Q: The target is secretion system apparatus protein B from Enterobacterales: MLNKLKKIPLLGDVHISSADGTVLMKTEGRAARGYLCTHSFVLAIFIDTLENFPQEAVRYITLLLAGCPGIHDYSLQLSSEGGGLCCYYDKNMTAEIMAAEIEKHLALTRYLASRLSCYQRYDRRGNDEVK

The starting design is a 71-residue minibinder: PTPSDQLNQLLQDHATAGITDVAAKKRIIRETEKLIRDNEHDGAVDPQLVKIMRNILGKVQRRLNKLEPPN

Co-folded model of the target and the binder:
């Protein structure tokens, strides 16, 4: 898996954390973490800092992702490092297919980051009437 | 608490459970199953809330199976 990730040009700085065995990497300026599971690889690409995920934002993103059917399950995950978009990948994917799927994953991450930015600007303006 | 409040707490728990935290996922599954049972026959509860609860249950179960395969 690690050698496959290193062949993906979109991913930079790919290495294994000695502390917990997770894969640390960056993609186009965003921190990312990989989790090596028995049958899959889990990739988290960070959306924003944790302070930008109040309960209403968590609900909004979770419900939006629930309308995203198919073979890829996107989910929001919160940690002390921030809020990230997670997806499960088949370990048997070729590097080419995985790179294409990661491009879609990153595009959704950017979209969500943009939505959170707009949500915060509304909140600072008193967050009146707009749904 | 209302069913909507309980769902919001479930969504928070789901988002904050560690990606590899098997115990948290098992707890979320049990809590979601209970919430579905408590609400699926209640005519005052929006049927969409129960559908969302079932969607979350399916997602968490699939993730748990990838961490701790059955048998």
């Amino acid at each position: 898996m690690l050698n496959k990730l290193k062949k993906i040009p979109l991913l930079g700085d790919v290495h294994i954390s000695s502390a917990d065995g997770t894969v640390l990497m960056k993609t186009e300026g965003r921190a990312a973490r990989g989790y090596l599971c028995t049958h899959s690889f889990v990739l988290a690409i960070f959306i924003d800092t944790l302070e930008n995920f109040p309960q209403e934002a968590v609900r909004y993103i979770t419900l939006l992702l629930a309308g995203c059917p198919g073979i890829h399950d996107y989910s929001l995950q919160l940690s002390s490092e921030g809020g990230g978009l997670c997806c499960y990948y088949d370990k048997n994917m070729t590097a080419e297919i995985m790179a294409a799927e990661i491009e879609k994953h990153l595009a959704l991450t950017r979209y969500l980051a943009s939505r959170l930015s707009c949500y915060q600007r509304y909140d600072r303006r008193g967050n009146d009437e707009v749904k | 608490p209302t069913p909507s409040d309980q769902l919001n707490q479930l969504l928070q728990d789901h988002a904050t459970a560690g990606i590899t935290d098997v115990a948290a996922k098992k707890r979320i599954i049990r809590e979601t199953e209970k919430l579905i049972r408590d609400n699926e026959h209640d005519g005052a509860v929006d049927p969409q809330l129960v559908k969302i609860m079932r969607n979350i249950l399916g997602k968490v179960q699939r993730r748990l199976n990838k961490l701790e395969p059955p048998n």

How does it sit?

A: All structures and binding changes here are computed, not measured. On binder helix 1, Leu11 and Gln12 lie against the target helix spanning Gln55 to Thr62, and Ala15 makes a backbone hydrogen bond with target Leu78. Binder loop residue Ile19 nestles among target Tyr35, Val42, Gln77 and Cys86. On binder helix 3, Ile52 meets target Leu63, while Arg63 and Lys66 rest on target Tyr88.

Q: Can a design with isoleucine in place of Arg62 and histidine in place of Arg63 out-bind the start?

A: Yes, it is predicted to, and it becomes the template for further mutations. On helix 3, Ile62 leans on target His72, where arginine only grazed target Asp73. His63 stays against target Tyr88 and trades a hydrogen bond with target Ser75 for one with the His72 backbone.

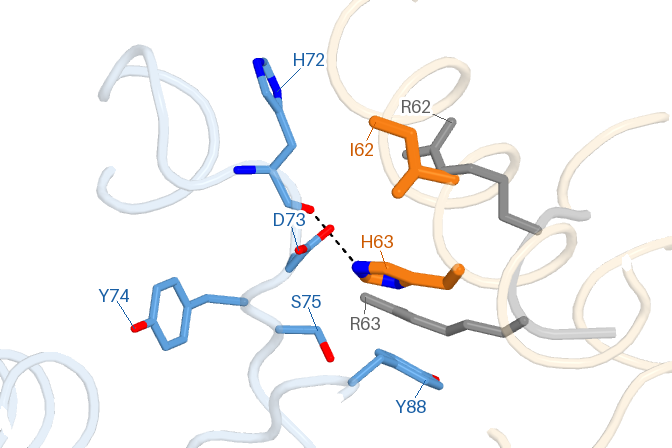
Isoleucine and histidine (orange) in place of binder Arg62 and Arg63 (gray), near target His72, Asp73, Ser75 and Tyr88 (blue). Only one of the repeated predictions is pictured each time, with dashes for its possible hydrogen bonds; the text follows the consensus of the predictions, so the two can differ.

Q: Is the interaction likely to be reinforced by leucine in place of Ile19 and arginine in place of Leu67?

A: No, likely undermined. Ile19 fills the target's Tyr35 patch, and Leu67, on helix 3, covers target Cys37 and Tyr88. The variant cannot be placed reliably, though altered shape or added charge might disturb these largely nonpolar contacts.

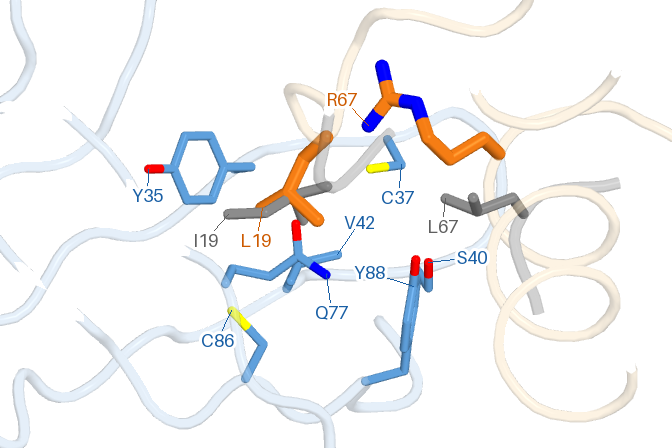
Leucine and arginine in place of binder Ile19 and Leu67, near target Tyr35, Cys37 and Tyr88.

Q: Is binding better with arginine back in place of Ile62, or not?

A: Not better; it is predicted to be about unchanged, so Ile62 stays. A salt bridge with target Asp73 replaces contact with target His72. The tie points to binder His63 as the source of the earlier gain.

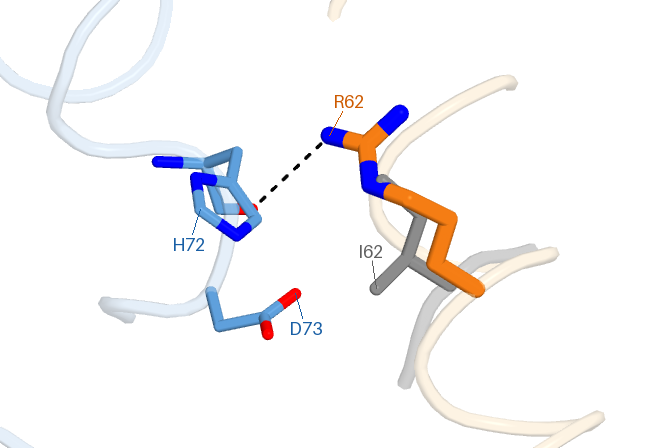
Arginine in place of binder Ile62, near target His72 and Asp73.

Q: Does glutamine in place of Ala15 improve recognition?

A: No, predicted recognition worsens. Alanine's backbone bonds to target Leu78, and so close an approach may leave little room for glutamine, though the variant's position is uncertain.

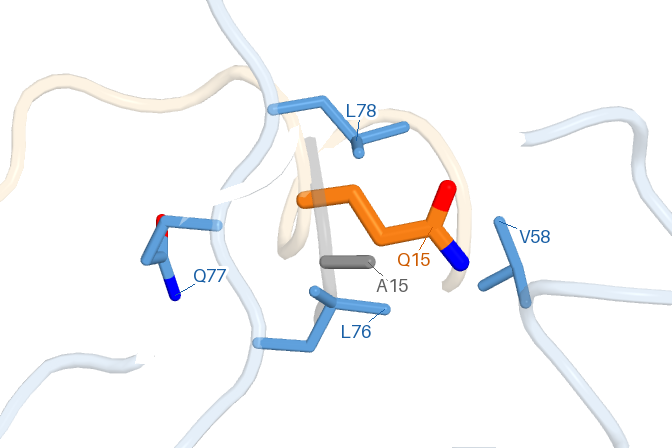
Glutamine in place of binder Ala15, near target Val58, Leu76 and Leu78.

Q: Tighter or looser with aspartate in place of Lys25?

A: Looser, by prediction, with no dependable bound arrangement. Lys25, on helix 2, only brushes target Tyr88, so its contacts don't explain the loss.

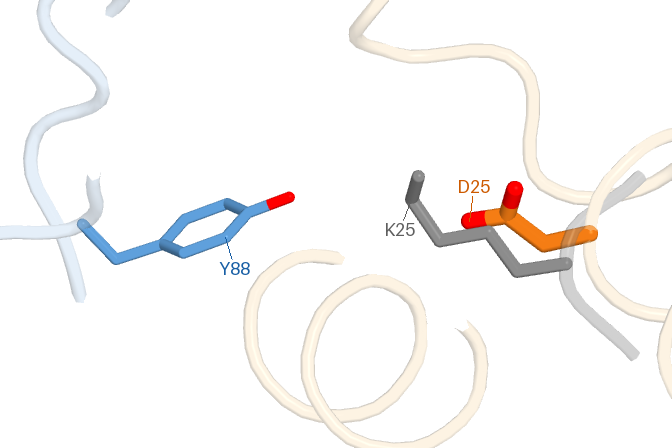
Aspartate in place of binder Lys25, near target Tyr88.

Q: If the binder carried methionine in place of His63, would binding get stronger?

A: No, it is expected to weaken instead. Methionine lies against target Ser75 and Tyr88, but cannot donate histidine's hydrogen bond to the target His72 backbone, a plausible cause.

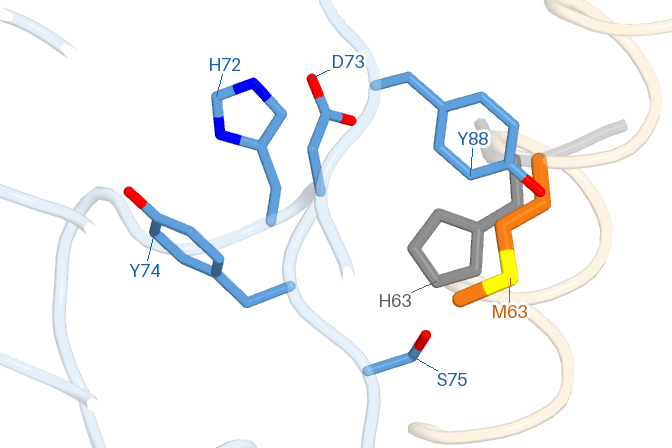
Methionine in place of binder His63, near target His72, Ser75 and Tyr88.

Q: Can a design with alanine in place of Leu11 and leucine in place of Ala15 out-bind the template?

A: No, it is predicted to fall short, and how it docks is unclear. Shrinking Leu11 may sacrifice contact with target Arg59, Thr62 and Leu63, while enlarging Ala15 may crowd target Leu78. Either could be responsible.

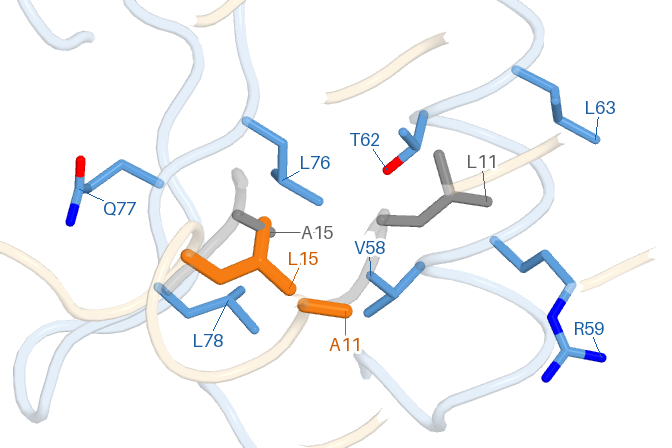
Alanine and leucine in place of binder Leu11 and Ala15, near target Arg59, Thr62 and Leu78.

Q: Is phenylalanine in place of Lys25 likely to reinforce the interaction?

A: No, it likely leaves it as is, and Lys25 stays. Lysine's light touch on target Tyr88 gives way to no lasting contact. Elsewhere, binder Lys59 gains contacts while Ile19 and Ile52 lose some, perhaps balancing out.

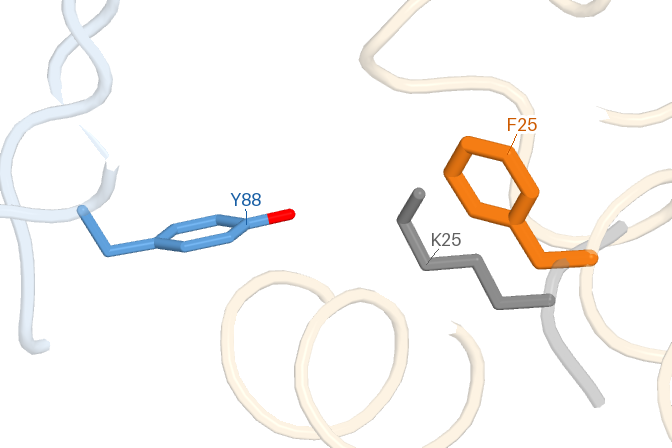
Phenylalanine in place of binder Lys25, near target Tyr88.

Q: Is binding better with proline in place of Ile19, or not?

A: Far better in the prediction, and this becomes the template. Proline keeps target Tyr35, Gln77 and a backbone hydrogen bond to Tyr88. Binder Thr20 now reaches target Tyr35, and binder Lys59 meets target Ala66. Proline itself touches less than isoleucine, so its ring may help by holding the loop in a suitable shape.

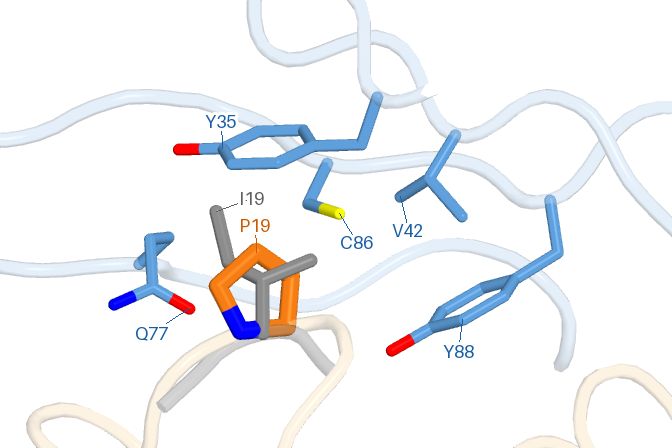
Proline in place of binder Ile19, near target Tyr35, Gln77 and Tyr88.

Q: Do glutamine in place of Lys25 and isoleucine in place of Leu67 improve recognition?

A: No, predicted recognition worsens sharply. In this template Lys25 hydrogen-bonds to target Tyr88, and Leu67 presses on the same residue. Glutamine merely skims target Gln77, and isoleucine target Cys37 and Ser40. Both let go of the tyrosine, so neither can be singled out.

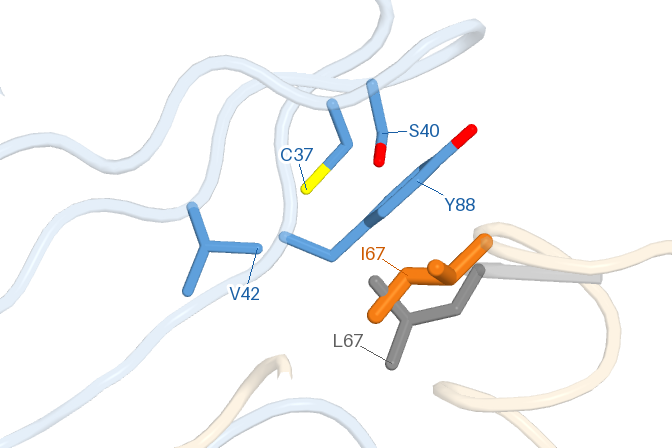
Isoleucine in place of binder Leu67, near target Cys37, Ser40 and Tyr88.

Q: Tighter or looser with arginine in place of Ile62 on this template?

A: Neither, really, as modelled, so the template stands. Arginine keeps the contact with target His72 and adds a salt bridge to Asp73, whose benefit may be offset by the cost of shedding water.

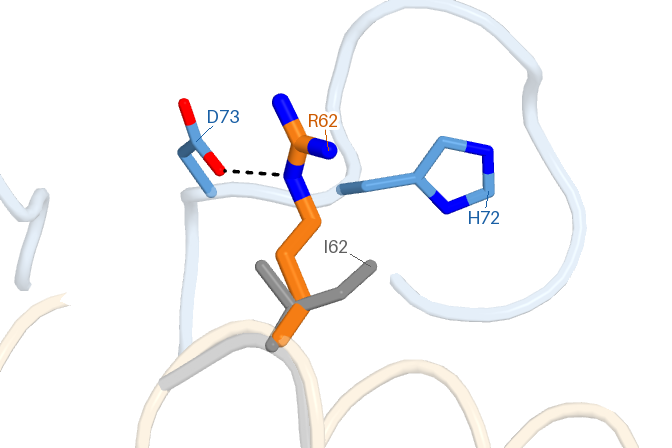
Arginine in place of binder Ile62, beside target His72 and Asp73.

Q: With glycine in place of Ile62, would binding get stronger?

A: No, it is expected to stay about the same, and glycine is not kept. Contact with target His72 disappears, as does binder His63's hydrogen bond to it. Position 62 seems dispensable, and that bond alone probably doesn't explain histidine's value.

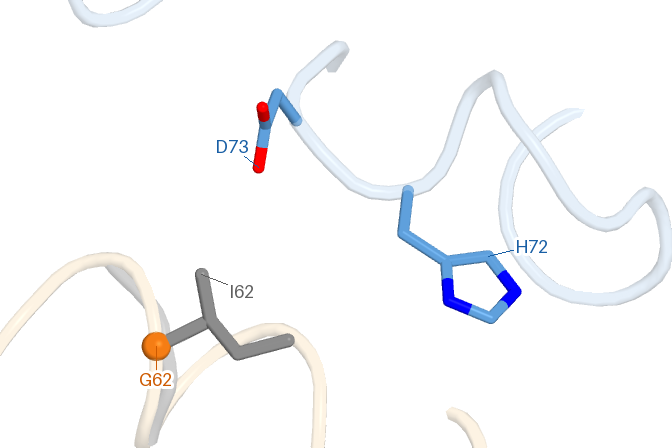
Glycine in place of binder Ile62, near target His72 and Asp73.

Q: Can a design with phenylalanine in place of Ile56 and arginine in place of Ile62 out-bind the template?

A: Yes, by prediction it can, and both carry forward. Arg62 trades target His72 for a salt bridge with Asp73, but that mutation alone ties, implicating Phe56 or the pairing. On helix 3, Phe56 only grazes target Ala66, much as isoleucine did. The effect may be indirect, since binder Ile52 and Lys59 gain contacts with target Ala66 and Asp73, respectively.

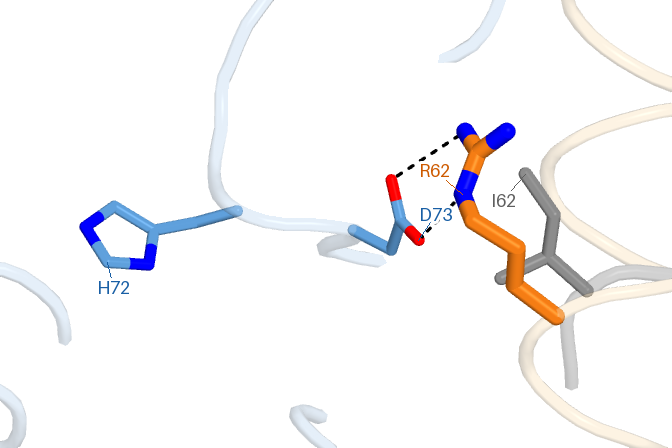
Arginine in place of binder Ile62, with target His72 and Asp73.

Q: Is arginine in place of Gln12 likely to reinforce the interaction?

A: No, it is likely left as is, so Gln12 remains. A hydrogen bond to target Gln55 becomes a glancing touch on Gln55 and Val58, while binder Thr16 settles on target Leu78, possibly compensating.

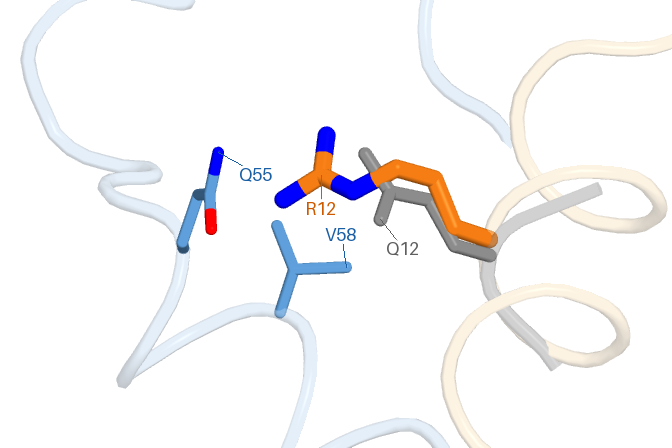
Arginine in place of binder Gln12, near target Gln55 and Val58.

Q: Is binding better with leucine in place of Gln12 and serine in place of Leu67, or not?

A: Not. It's predicted to be worse. Leucine forfeits the hydrogen bond to target Gln55, and small, polar serine scarcely reaches target Cys37 and Tyr88. Since the previous design tolerates losing that bond, serine is the likelier cause, though it isn't isolated.

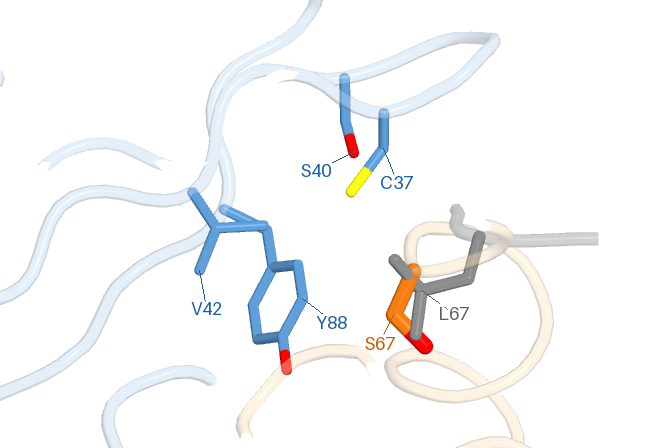
Serine in place of binder Leu67, near target Cys37 and Tyr88.

Q: Do leucine in place of Phe56 and glutamate in place of Lys66 improve recognition?

A: No, computed recognition is far worse. Leu56 loses the light contact with target Ala66. Glu66 stays on target Tyr88 but loses a backbone hydrogen bond to Ser40, and binder Leu67 slips off that tyrosine. Negative charge may also sit poorly near target Asp73, but the mutations' effects can't be separated.

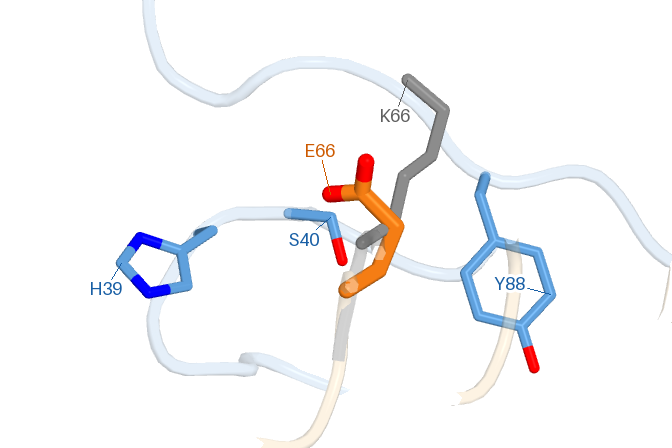
Glutamate in place of binder Lys66, near target His39, Ser40 and Tyr88.

Q: Tighter or looser with leucine in place of Phe56 and phenylalanine in place of Leu67?

A: Much looser, by prediction. Phe67 keeps target Cys37 and Tyr88 and adds Val42, but binder positions 56 and 52 again lose target Ala66. Leu56, shared by both designs, is suspect, although Phe67 could also be too bulky.

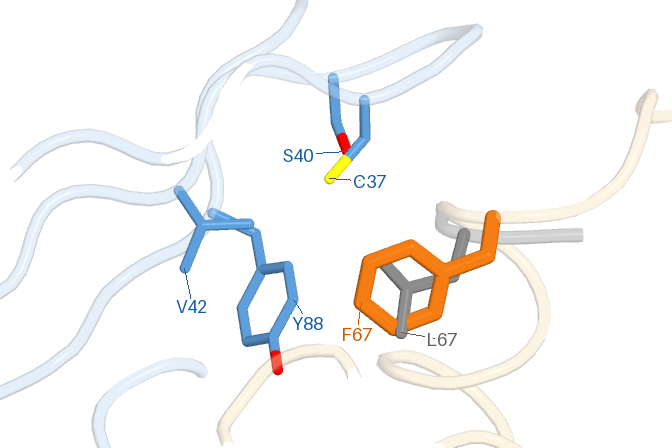
Phenylalanine in place of binder Leu67, near target Cys37, Val42 and Tyr88.

Q: If the binder carried aspartate in place of Ile52, would binding get stronger?

A: Yes, it is expected to, and this becomes the template. Aspartate keeps target Leu63 but gives up Ala66 and Gly67. Meanwhile binder Ser4 and Asn8 gain hydrogen bonds to target Arg59 and Gln55, respectively, so the benefit may come from helix 1 settling differently.

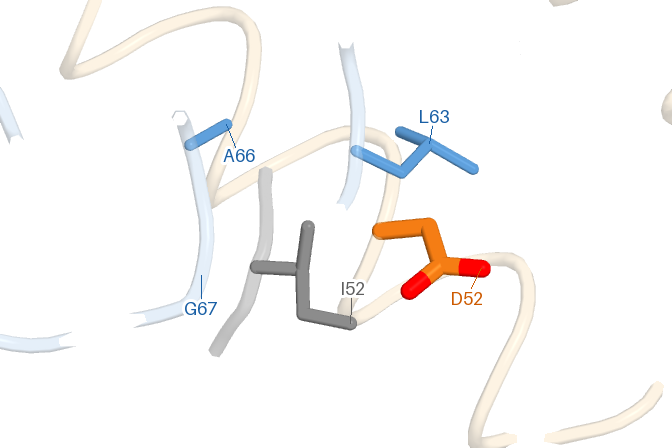
Aspartate in place of binder Ile52, near target Leu63, Ala66 and Gly67.

Q: Can a design with leucine in place of Asp52 out-bind that template?

A: No, it falls short in the prediction. Leucine touches target Ala66 instead of Leu63, and those hydrogen bonds from binder Ser4 and Asn8 vanish, supporting an indirect role for aspartate.

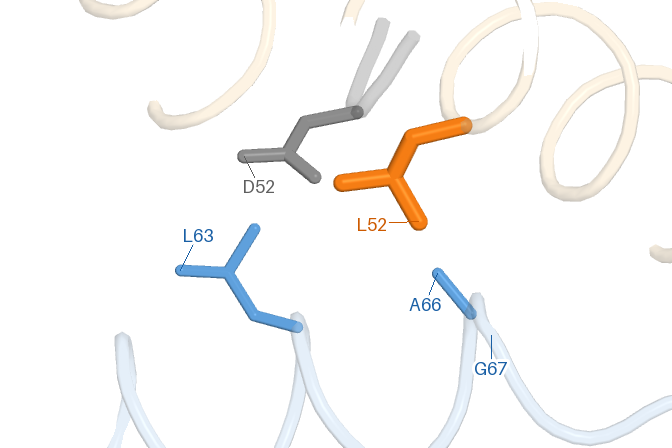
Leucine in place of binder Asp52, near target Leu63, Ala66 and Gly67.

Q: Which design is best overall?

A: The one carrying Pro19, Asp52, Phe56 and His63, with Arg62 as at the start. Its interface is confidently modelled, and its predicted binding is far better than the starting design's: PTPSDQLNQLLQDHATAGPTDVAAKKRIIRETEKLIRDNEHDGAVDPQLVKDMRNFLGKVQRHLNKLEPPN

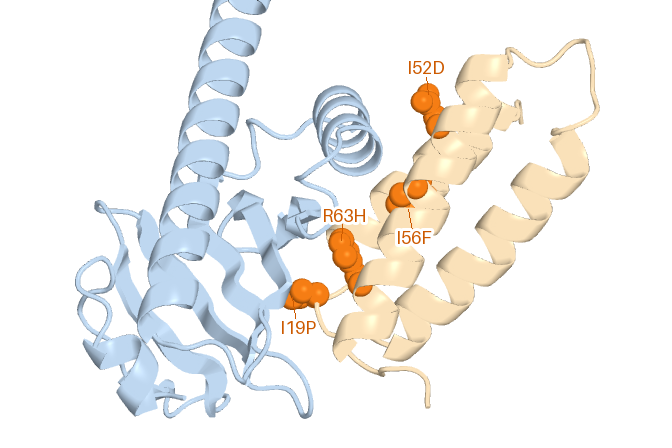
The final complex, with the target pale blue, the binder pale orange and side chains that differ from the start as orange spheres.

Q: What does this target want from a binder?

A: The predictions favor surrounding target Tyr88 with the binder's hydrogen-bonding Lys25, aromatic His63, nonpolar Leu67 and positive Lys66, which also pairs with target Asp73. They favor rigid proline at binder position 19, against target Tyr35 and Val42. Along the target helix, they favor the binder's nonpolar Leu11, aromatic Phe56 and short, acidic Asp52, with small Ala15 beside the target's Leu78 strand. Binder positions 12 and 62 appear more forgiving.

The predictions argue against glutamine at binder position 15, aspartate at 25, leucine or isoleucine at 52 and methionine at 63. Shrinking Leu11 or Phe56, reversing Lys66's charge and replacing Leu67 also look unfavorable, though that evidence comes only from paired mutations.